Q: What is the starting design, and how does it sit on its target?

A: It is an antibody Fv against a type IV toxin-antitoxin system AbiEi family antitoxin domain-containing protein. All structures and outcomes here are computed predictions of the interface, not measurements.

Q: Here are the sequences, each chain numbered sequentially.

Target: MKEEVFVSFRYRRGRKHRNDKLWDIAVEQYGYVTTRDARTIGAGAIDLTKLAHRGQLSRAAHGVYRFDQLPVTARDEFMLAVLWTGSPRAALGHDTALAVYGLCDINPNKIHLVVPKENRIRRSGGEYYVLHHDDLDAEQIGWWEGIPTVAVPTAIDQGIQSGVPSGPLEQAISNARAVGRLTDEQHSRLVRSLEERA

Starting design: VH: QITLKESGPTLVKPTQTLTLTCTVSGFSLSKGHVNWIRQPPGKALEWLGVIGARGSTDYNAAFMSRLTITKDNSKNQVVLTMNNMDPVDTATYYCARLPPGSVTGGRFYWGQGTLVTVSS VL: DIQMTQSPSSLSASVGDRVTITCKASQDIESDLAWYQQKPGKAPKLLIYDAAYRATGVPDRFSGSGYGTDFTFTISSLQPEDIATYFCQQYDSISWTFGQGTKLEIK

Folding the sequences together gives this model.
Amino acid sequence: MKEEVFVSFRYRRGRKHRNDKLWDIAVEQYGYVTTRDARTIGAGAIDLTKLAHRGQLSRAAHGVYRFDQLPVTARDEFMLAVLWTGSPRAALGHDTALAVYGLCDINPNKIHLVVPKENRIRRSGGEYYVLHHDDLDAEQIGWWEGIPTVAVPTAIDQGIQSGVPSGPLEQAISNARAVGRLTDEQHSRLVRSLEERA
Amino acid sequence: QITLKESGPTLVKPTQTLTLTCTVSGFSLSKGHVNWIRQPPGKALEWLGVIGARGSTDYNAAFMSRLTITKDNSKNQVVLTMNNMDPVDTATYYCARLPPGSVTGGRFYWGQGTLVTVSS
Amino acid sequence: DIQMTQSPSSLSASVGDRVTITCKASQDIESDLAWYQQKPGKAPKLLIYDAAYRATGVPDRFSGSGYGTDFTFTISSLQPEDIATYFCQQYDSISWTFGQGTKLEIK
């Protein structure tokens, strides 16, 4: 019957349209979409749950879903860590930021995250994360490959304060200067801060 | 460095179709979205619509009957087409990147804008 | 659509004054709010995103606060170069909407 076909076509078209909108967000977020992202397109948490039950998404964490069809990269785990916090102000920090910027020889065995001091994270799934609670200014938040990451000077400051060995930190300061990631003022301040720690 | 630049006619007659092009650099249209926004002289900004990485579109309901946004990824171009222009459509037209999802962090980029006057 | 209502529509203040502008959303937008500065003939310049974070290069005298429906933008000590129109934008749900603006003038 023509009317039955038209109804079926409109229903499938509506579901495809929502999938396409979520996909366009996920492409910019390493394949992930959150319940907050669904809200921006007029959908909700239940819509993501339904898509996951239909096999169109996989649940990656509480309120975080992934299109498995999007390419997997080594960076995916870092975006997932940020999204896992549920905090819009979360960022990679400390040892992880130093490592991902490639500025020194450091290989943390967990992903270090910074969230605001008032953020209490009570969800499971964080056993491979180290949470740091610190109220950073906007200038201290940067971006690495589209993932929120503390700015280079802040990552080095964090390493100085947390006791990262001077060798790696000297590497980081020198390398960051060489590739234009520090101003002269930032470079001089960080050198002084590292010297004063000793 | 992400940039967006609007180009097209500055004068359009009533009932004509406006076509504006947004040329982007510093990101791939296959992985990013572009919004169109306009500002009538002395008035608030009005969001017109957005086109996403896979070409999905959303339009402001007030304009959707006469508005089409398309793109050509290989040319780094997003095209706004608006039919049946009227003098009230006189505005500065912007293309912009505005946050698409949960991670926003300063990813707000605006073109310089182009003034389009609709008059006889 | 989410309506964004700004107050006041215009404001006159002296250099050094504290200036406060408010924006009210017609529904809960959490912290999905930006503040812009716009000078005549120019594109909007982002000052504040996520209600409270200053964009890169924005002076410390500019700040934002709020959550839910009520948001505040403050210039702690007005400078001569701050003459502009200021407006908010929500990005919680499509369609994106903007406040009508507050025109700021120096006495």

Which residues meet?

A: Binder residues carry the label heavy or light. In CDR-H3, heavy Ser102 hydrogen-bonds to target Gln29, Thr34 and Asp37, while heavy Val103 rests against target Met79, Trp143 and Pro148. Heavy His33 and Arg97 meet target Glu28, and CDR-H2 lies along the target helix bearing Asp20, Lys21 and Asp24. Light Glu30, Asp32 and Asp92 form salt bridges at target Arg36 and Arg39. This design is the first template, meaning the best so far, on which each variant is built.

Q: What happens with heavy Arg107 to Leu plus light Tyr53 to Phe?

A: The pair is predicted to be very damaging. In the template, heavy Arg107 grazes target Glu28 and Trp143, and light Tyr53 lies against target Arg89 and Ala138. The variant drops a charge and a hydroxyl together and cannot be placed reliably, so neither mutation can be singled out.

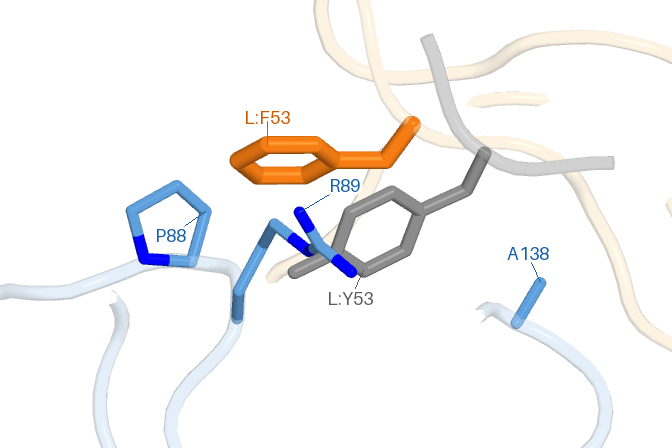
Light Tyr53 to Phe near target Pro88, Arg89 and Ala138, with the old side chain gray, the new one orange and target residues blue. Dashes in these pictures mark polar contacts in a single prediction; the text counts only contacts that most of the models share.

Q: What about heavy Arg97 to Glu?

A: Predicted affinity is far lower. The arginine forms a salt bridge with target Glu28, and the variant has no dependable pose. Facing one carboxylate with another probably turns attraction into repulsion.

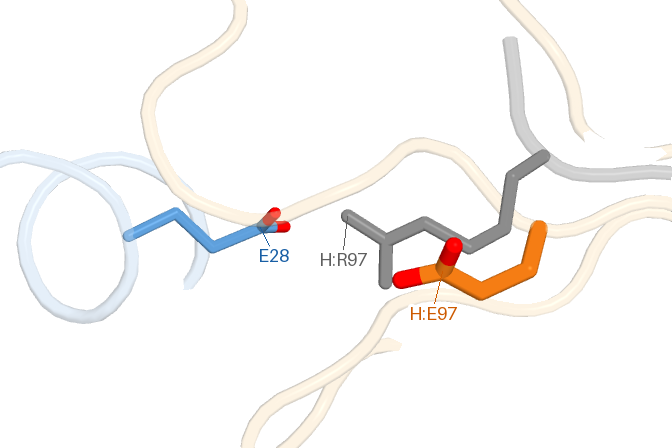
Heavy Arg97 to Glu beside target Glu28, with the variant laid onto the template's pose.

Q: And heavy Gly52 to Glu with light Asp92 to Glu?

A: That gives a large predicted loss. In the template, heavy Gly52 just reaches target Asp24, and light Asp92 pairs with target Arg39. An added acid might crowd and repel target Asp24, or the longer light-chain acid might fit poorly. With no trustworthy pose, the cause stays open.

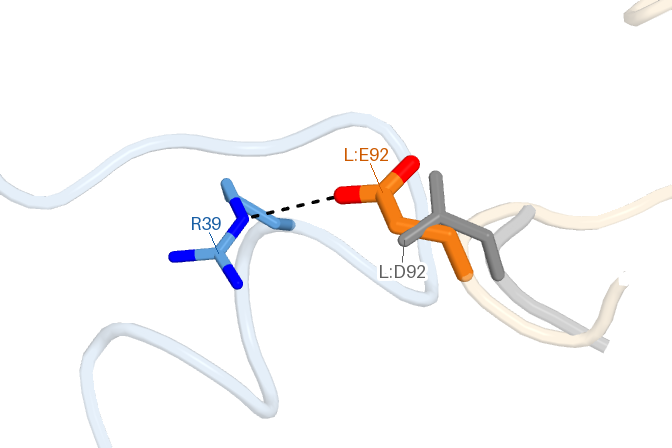
Light Asp92 to Glu beside target Arg39.

Q: How does light Arg54 to Leu fare?

A: It is predicted to be harmless, without a gain, so the template stays. The arginine only brushes target Ala138 and Glu139, and leucine finds no consistent partner. Elsewhere, heavy Ser56 and Thr68 pick up target Lys16 and Arg13 respectively, while heavy Gly105 loses its backbone hydrogen bond to target Trp143.

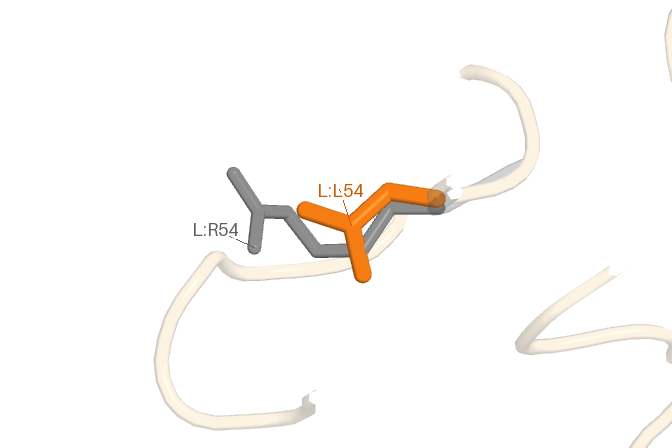
Light Arg54 to Leu, with the old binder laid onto the new pose.

Q: What does heavy Arg54 to Ser do?

A: It is predicted to be helpful, and this variant becomes the template. Arginine makes a salt bridge to target Asp20, leans on Trp23 and has a backbone hydrogen bond to Asp24. Serine keeps only the backbone bond but adds another hydrogen bond to target Asp24. A short hydroxyl side chain seems to suit this helix better, even though light Asp50 also loses its bond to target Arg89.

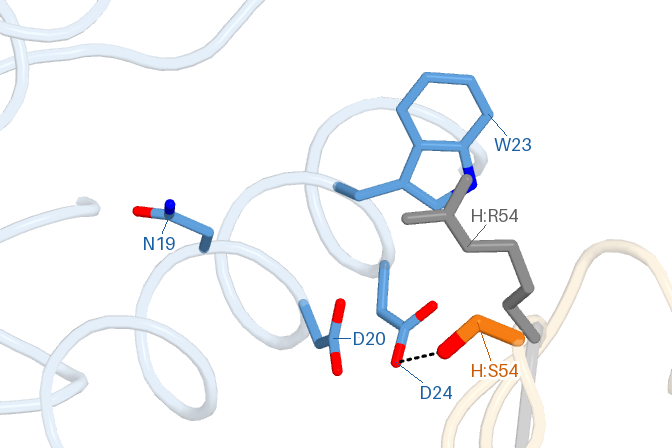
Heavy Arg54 to Ser among target Asn19, Asp20, Trp23 and Asp24.

Q: And light Tyr53 to Val?

A: Predicted affinity hardly moves, and the tyrosine stays. Both side chains rest against target Arg89, so that contact apparently needs no aromatic ring.

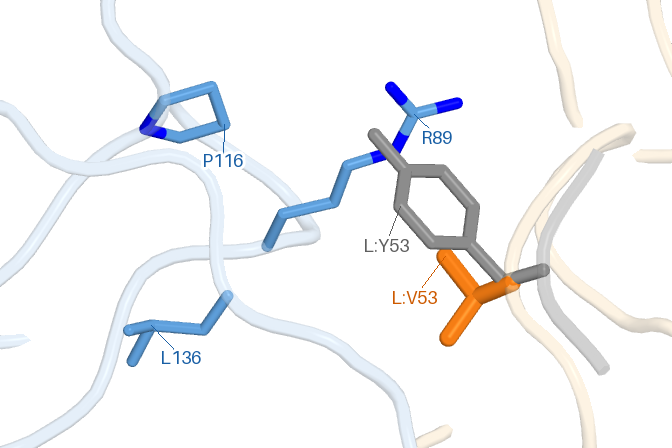
Light Tyr53 to Val with target Arg89, Pro116 and Leu136.

Q: What comes of heavy Gly52 to Lys together with light Glu30 to Asp?

A: The combination is predicted to be very harmful. It puts a long side chain where glycine skims target Asp24, and shortens an acid that pairs with target Arg39. No credible pose emerges to show which change matters.

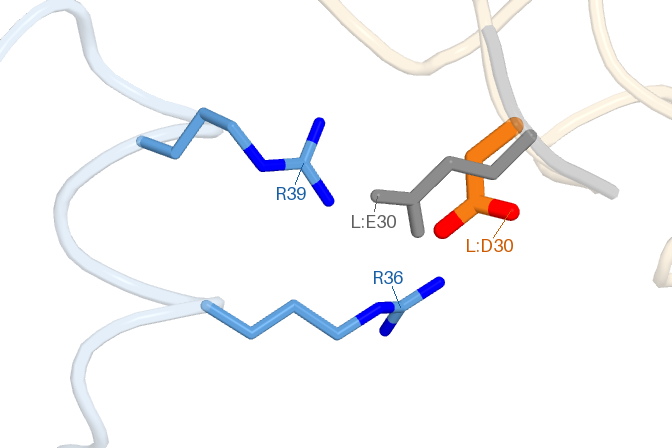
Light Glu30 to Asp near target Arg36 and Arg39, with the variant laid onto the template's pose.

Q: And heavy Gly52 to Arg alone?

A: This is a large predicted loss too. A positive charge might seem suited to nearby target Asp24, yet the variant finds no reliable placement. Glutamate, lysine and arginine here all accompany large losses, which suggests a lack of room or a backbone that needs glycine. Only arginine is tested in isolation.

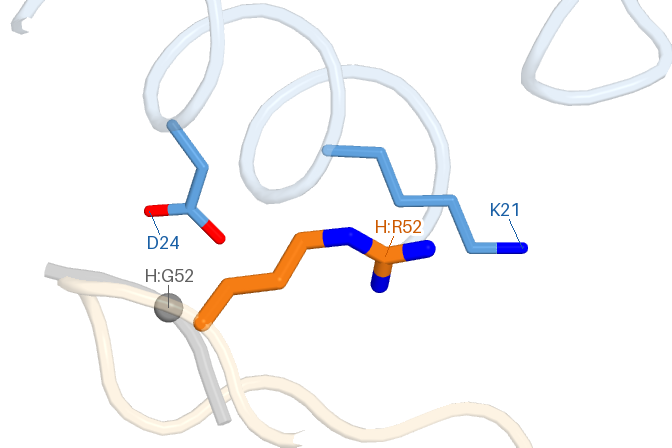
Heavy Gly52 to Arg near target Lys21 and Asp24.

Q: What is the effect of heavy Thr57 to Ile?

A: It is predicted to be tolerated, and is not carried forward. Threonine grazes target His17, and isoleucine grazes both His17 and Lys21. Heavy Ala53 gains a backbone hydrogen bond to target Asp24, and light Arg54 a salt bridge to target Glu139, with no net benefit.

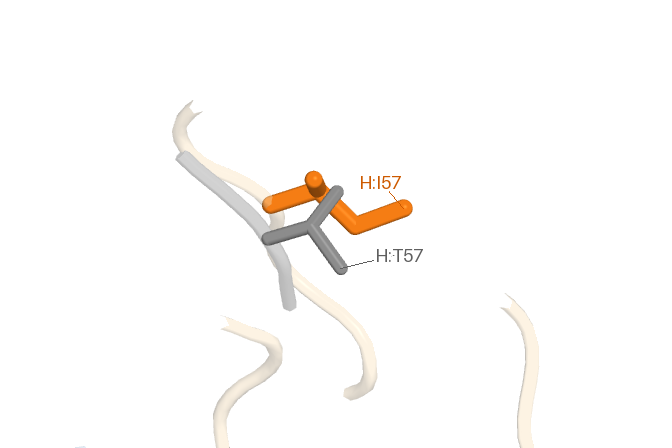
Heavy Thr57 to Ile in close-up.

Q: How about heavy Ser102 to Thr with light Trp96 to Thr?

A: Predicted affinity is higher, and both mutations enter the template. Heavy Thr102 keeps serine's hydrogen bonds to target Gln29, Thr34 and Asp37 and adds packing against Leu83, plausibly through its extra methyl group. Light Trp96 only brushes target Thr40, and its replacement has no steady contact. Either mutation, or both, could supply the gain.

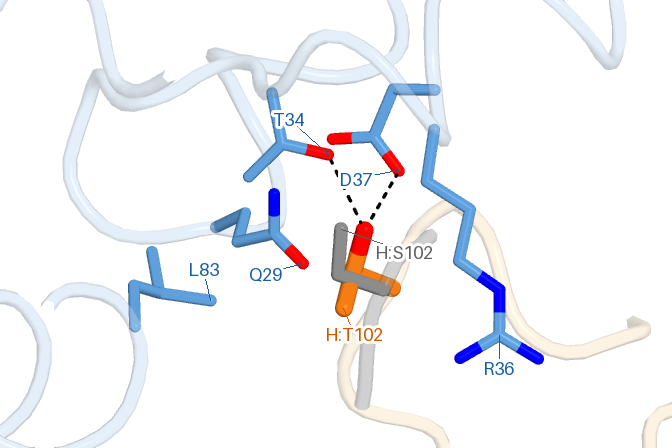
Heavy Ser102 to Thr among target Gln29, Thr34, Arg36, Asp37 and Leu83.

Q: What about heavy Pro100 to Arg?

A: The prediction is essentially unchanged, so proline remains. Packing shifts from target Glu28 to Ile25, and heavy His33 loses a backbone hydrogen bond to target Glu28. The arginine forms no salt bridge despite the acids nearby.

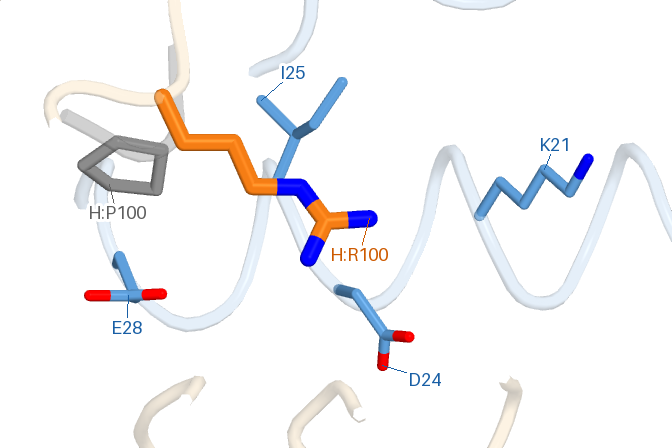
Heavy Pro100 to Arg with target Lys21, Asp24, Ile25 and Glu28.

Q: And heavy Ala53 to Pro?

A: This is predicted to be advantageous and joins the template. Alanine has a backbone hydrogen bond to target Asp24 and touches Val27; proline gives up the bond and nestles against both. Heavy His33 also gains packing against target Asp24 and Glu28, and heavy Pro100 against target Ile25. The rigid ring may hold CDR-H2 in a shape that lets neighbouring loops fit the helix more closely.

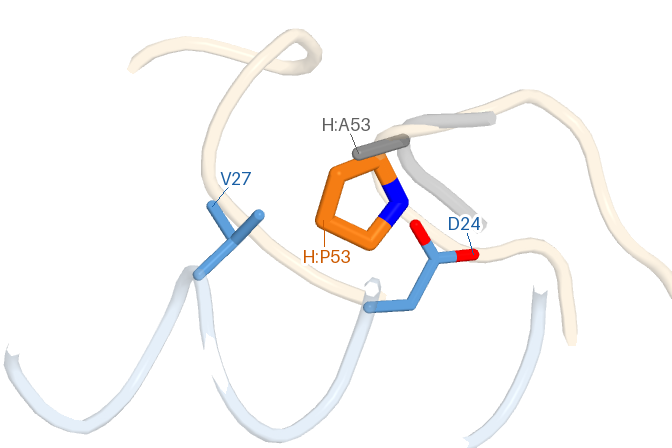
Heavy Ala53 to Pro beside target Asp24 and Val27.

Q: How does light Ile94 to Met compare?

A: It is predicted to be neutral, leaving the template as it is. Both residues touch target Ile41 and bond to Thr40 backbone to backbone, which requires no particular side chain. Methionine also reaches target Ile25, to no evident advantage.

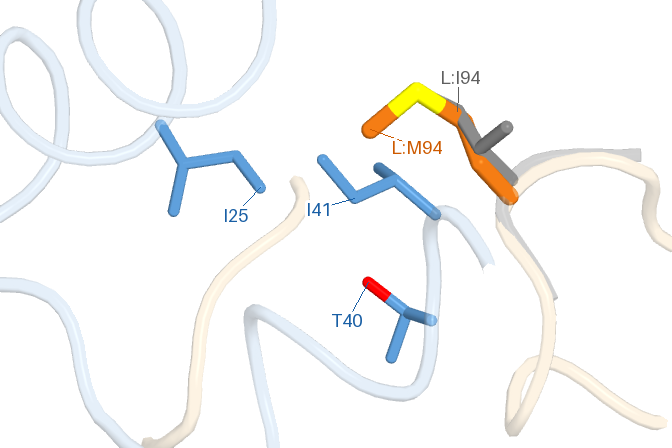
Light Ile94 to Met with target Ile25, Thr40 and Ile41.

Q: What happens with light Tyr53 to Thr?

A: There is neither a predicted gain nor a loss, and it is not kept. A hydrogen bond to target Arg89 replaces the packing there. Since valine and threonine both serve, heavy Arg107 to Leu looks the likelier cause of the earlier loss alongside light Phe53, though no variant isolates it.

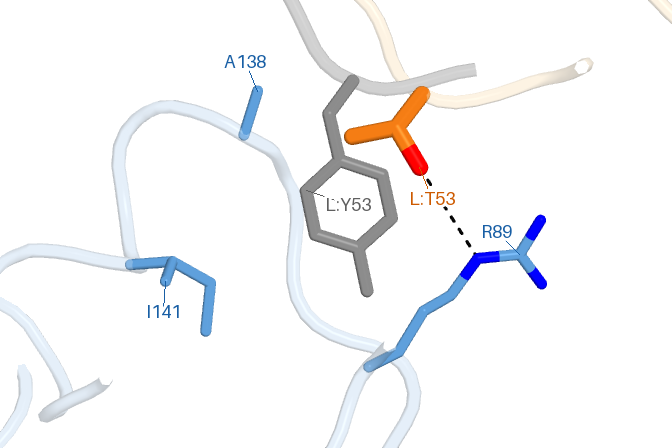
Light Tyr53 to Thr near target Arg89, Ala138 and Ile141.

Q: And heavy Asp58 to Gln?

A: Predicted affinity holds about level, and aspartate stays. Its salt bridge and packing with target Lys21 give way to a hydrogen bond, while heavy Ser56 gains contact with that lysine. Together these may make up for the missing charge.

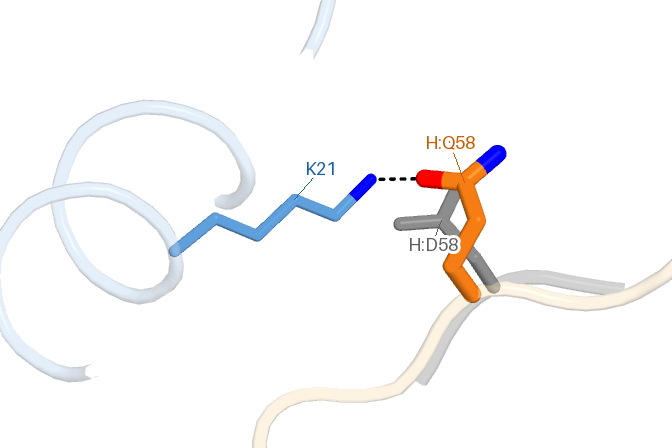
Heavy Asp58 to Gln beside target Lys21.

Q: What does light Glu30 to Gly do?

A: It is predicted to be harmless, with no change of template. The salt bridge to target Arg39 disappears, so it seems dispensable, perhaps because light Asp92 pairs with the same arginine. That points to heavy Lys52 rather than light Asp30 as the probable trouble in their shared variant.

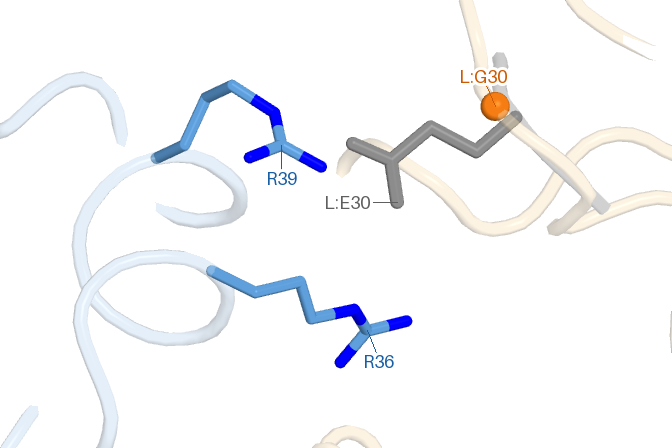
Light Glu30 to Gly near target Arg36 and Arg39.

Q: How about heavy Gly32 to Asn?

A: It is predicted to be harmful, so glycine is retained. Either residue only skims target Glu28, but in the variant that glutamate loses its salt bridge with heavy Arg97 and its packing with heavy His33. The added side chain probably disturbs these neighbours. New contacts from light Glu30 to target Arg36 and light Tyr53 to target Ala138 do not compensate.

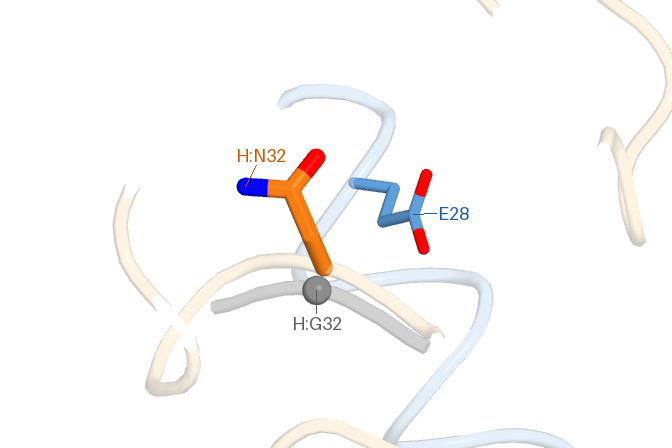
Heavy Gly32 to Asn beside target Glu28.

Q: Which design ranks highest overall?

A: The one carrying heavy Ala53 to Pro, heavy Arg54 to Ser, heavy Ser102 to Thr and light Trp96 to Thr. Its predicted affinity is far higher than the starting design's, and its interface is modelled with confidence.

Final design: VH: QITLKESGPTLVKPTQTLTLTCTVSGFSLSKGHVNWIRQPPGKALEWLGVIGPSGSTDYNAAFMSRLTITKDNSKNQVVLTMNNMDPVDTATYYCARLPPGTVTGGRFYWGQGTLVTVSS VL: DIQMTQSPSSLSASVGDRVTITCKASQDIESDLAWYQQKPGKAPKLLIYDAAYRATGVPDRFSGSGYGTDFTFTISSLQPEDIATYFCQQYDSISTTFGQGTKLEIK

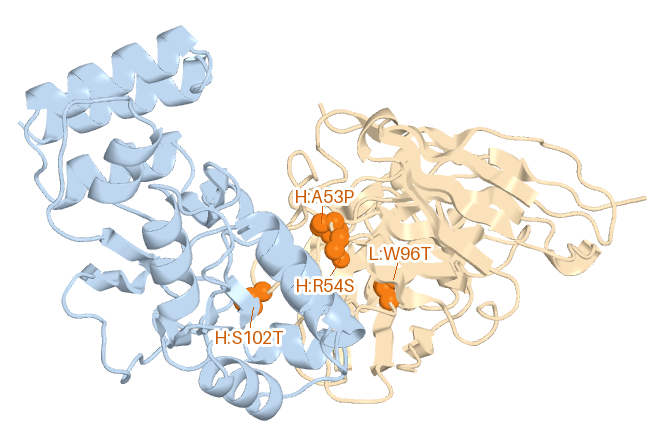
The whole final complex, with the target pale blue, the binder pale orange and side chains that differ from the start as orange spheres.

Q: So what does this target want from a binder?

A: The predictions favor a close fit along the target helix from Asp24 to Glu28: proline at heavy 53, a small hydrogen-bonding side chain at heavy 54, and heavy Arg97 with heavy His33 holding target Glu28. In CDR-H3, the best model has heavy Thr102 bonding to target Thr34 and Asp37 while touching Leu83, although its gain is seen only together with light Thr96. Nonpolar heavy Val103 covers target Met79 and Pro148, heavy Arg107 rests on target Trp143, and acidic light Asp32 and Asp92 meet target Arg36 and Arg39; none of these is varied alone.

Light 30, 53, 54 and 94 and heavy 57, 58 and 100 accept the single mutations tried, without predicted benefit. The predictions argue against an acid at heavy 97, long side chains at heavy 52 and asparagine at heavy 32. Those two glycines hardly touch the target, a reminder that a position with little contact is not necessarily free to change.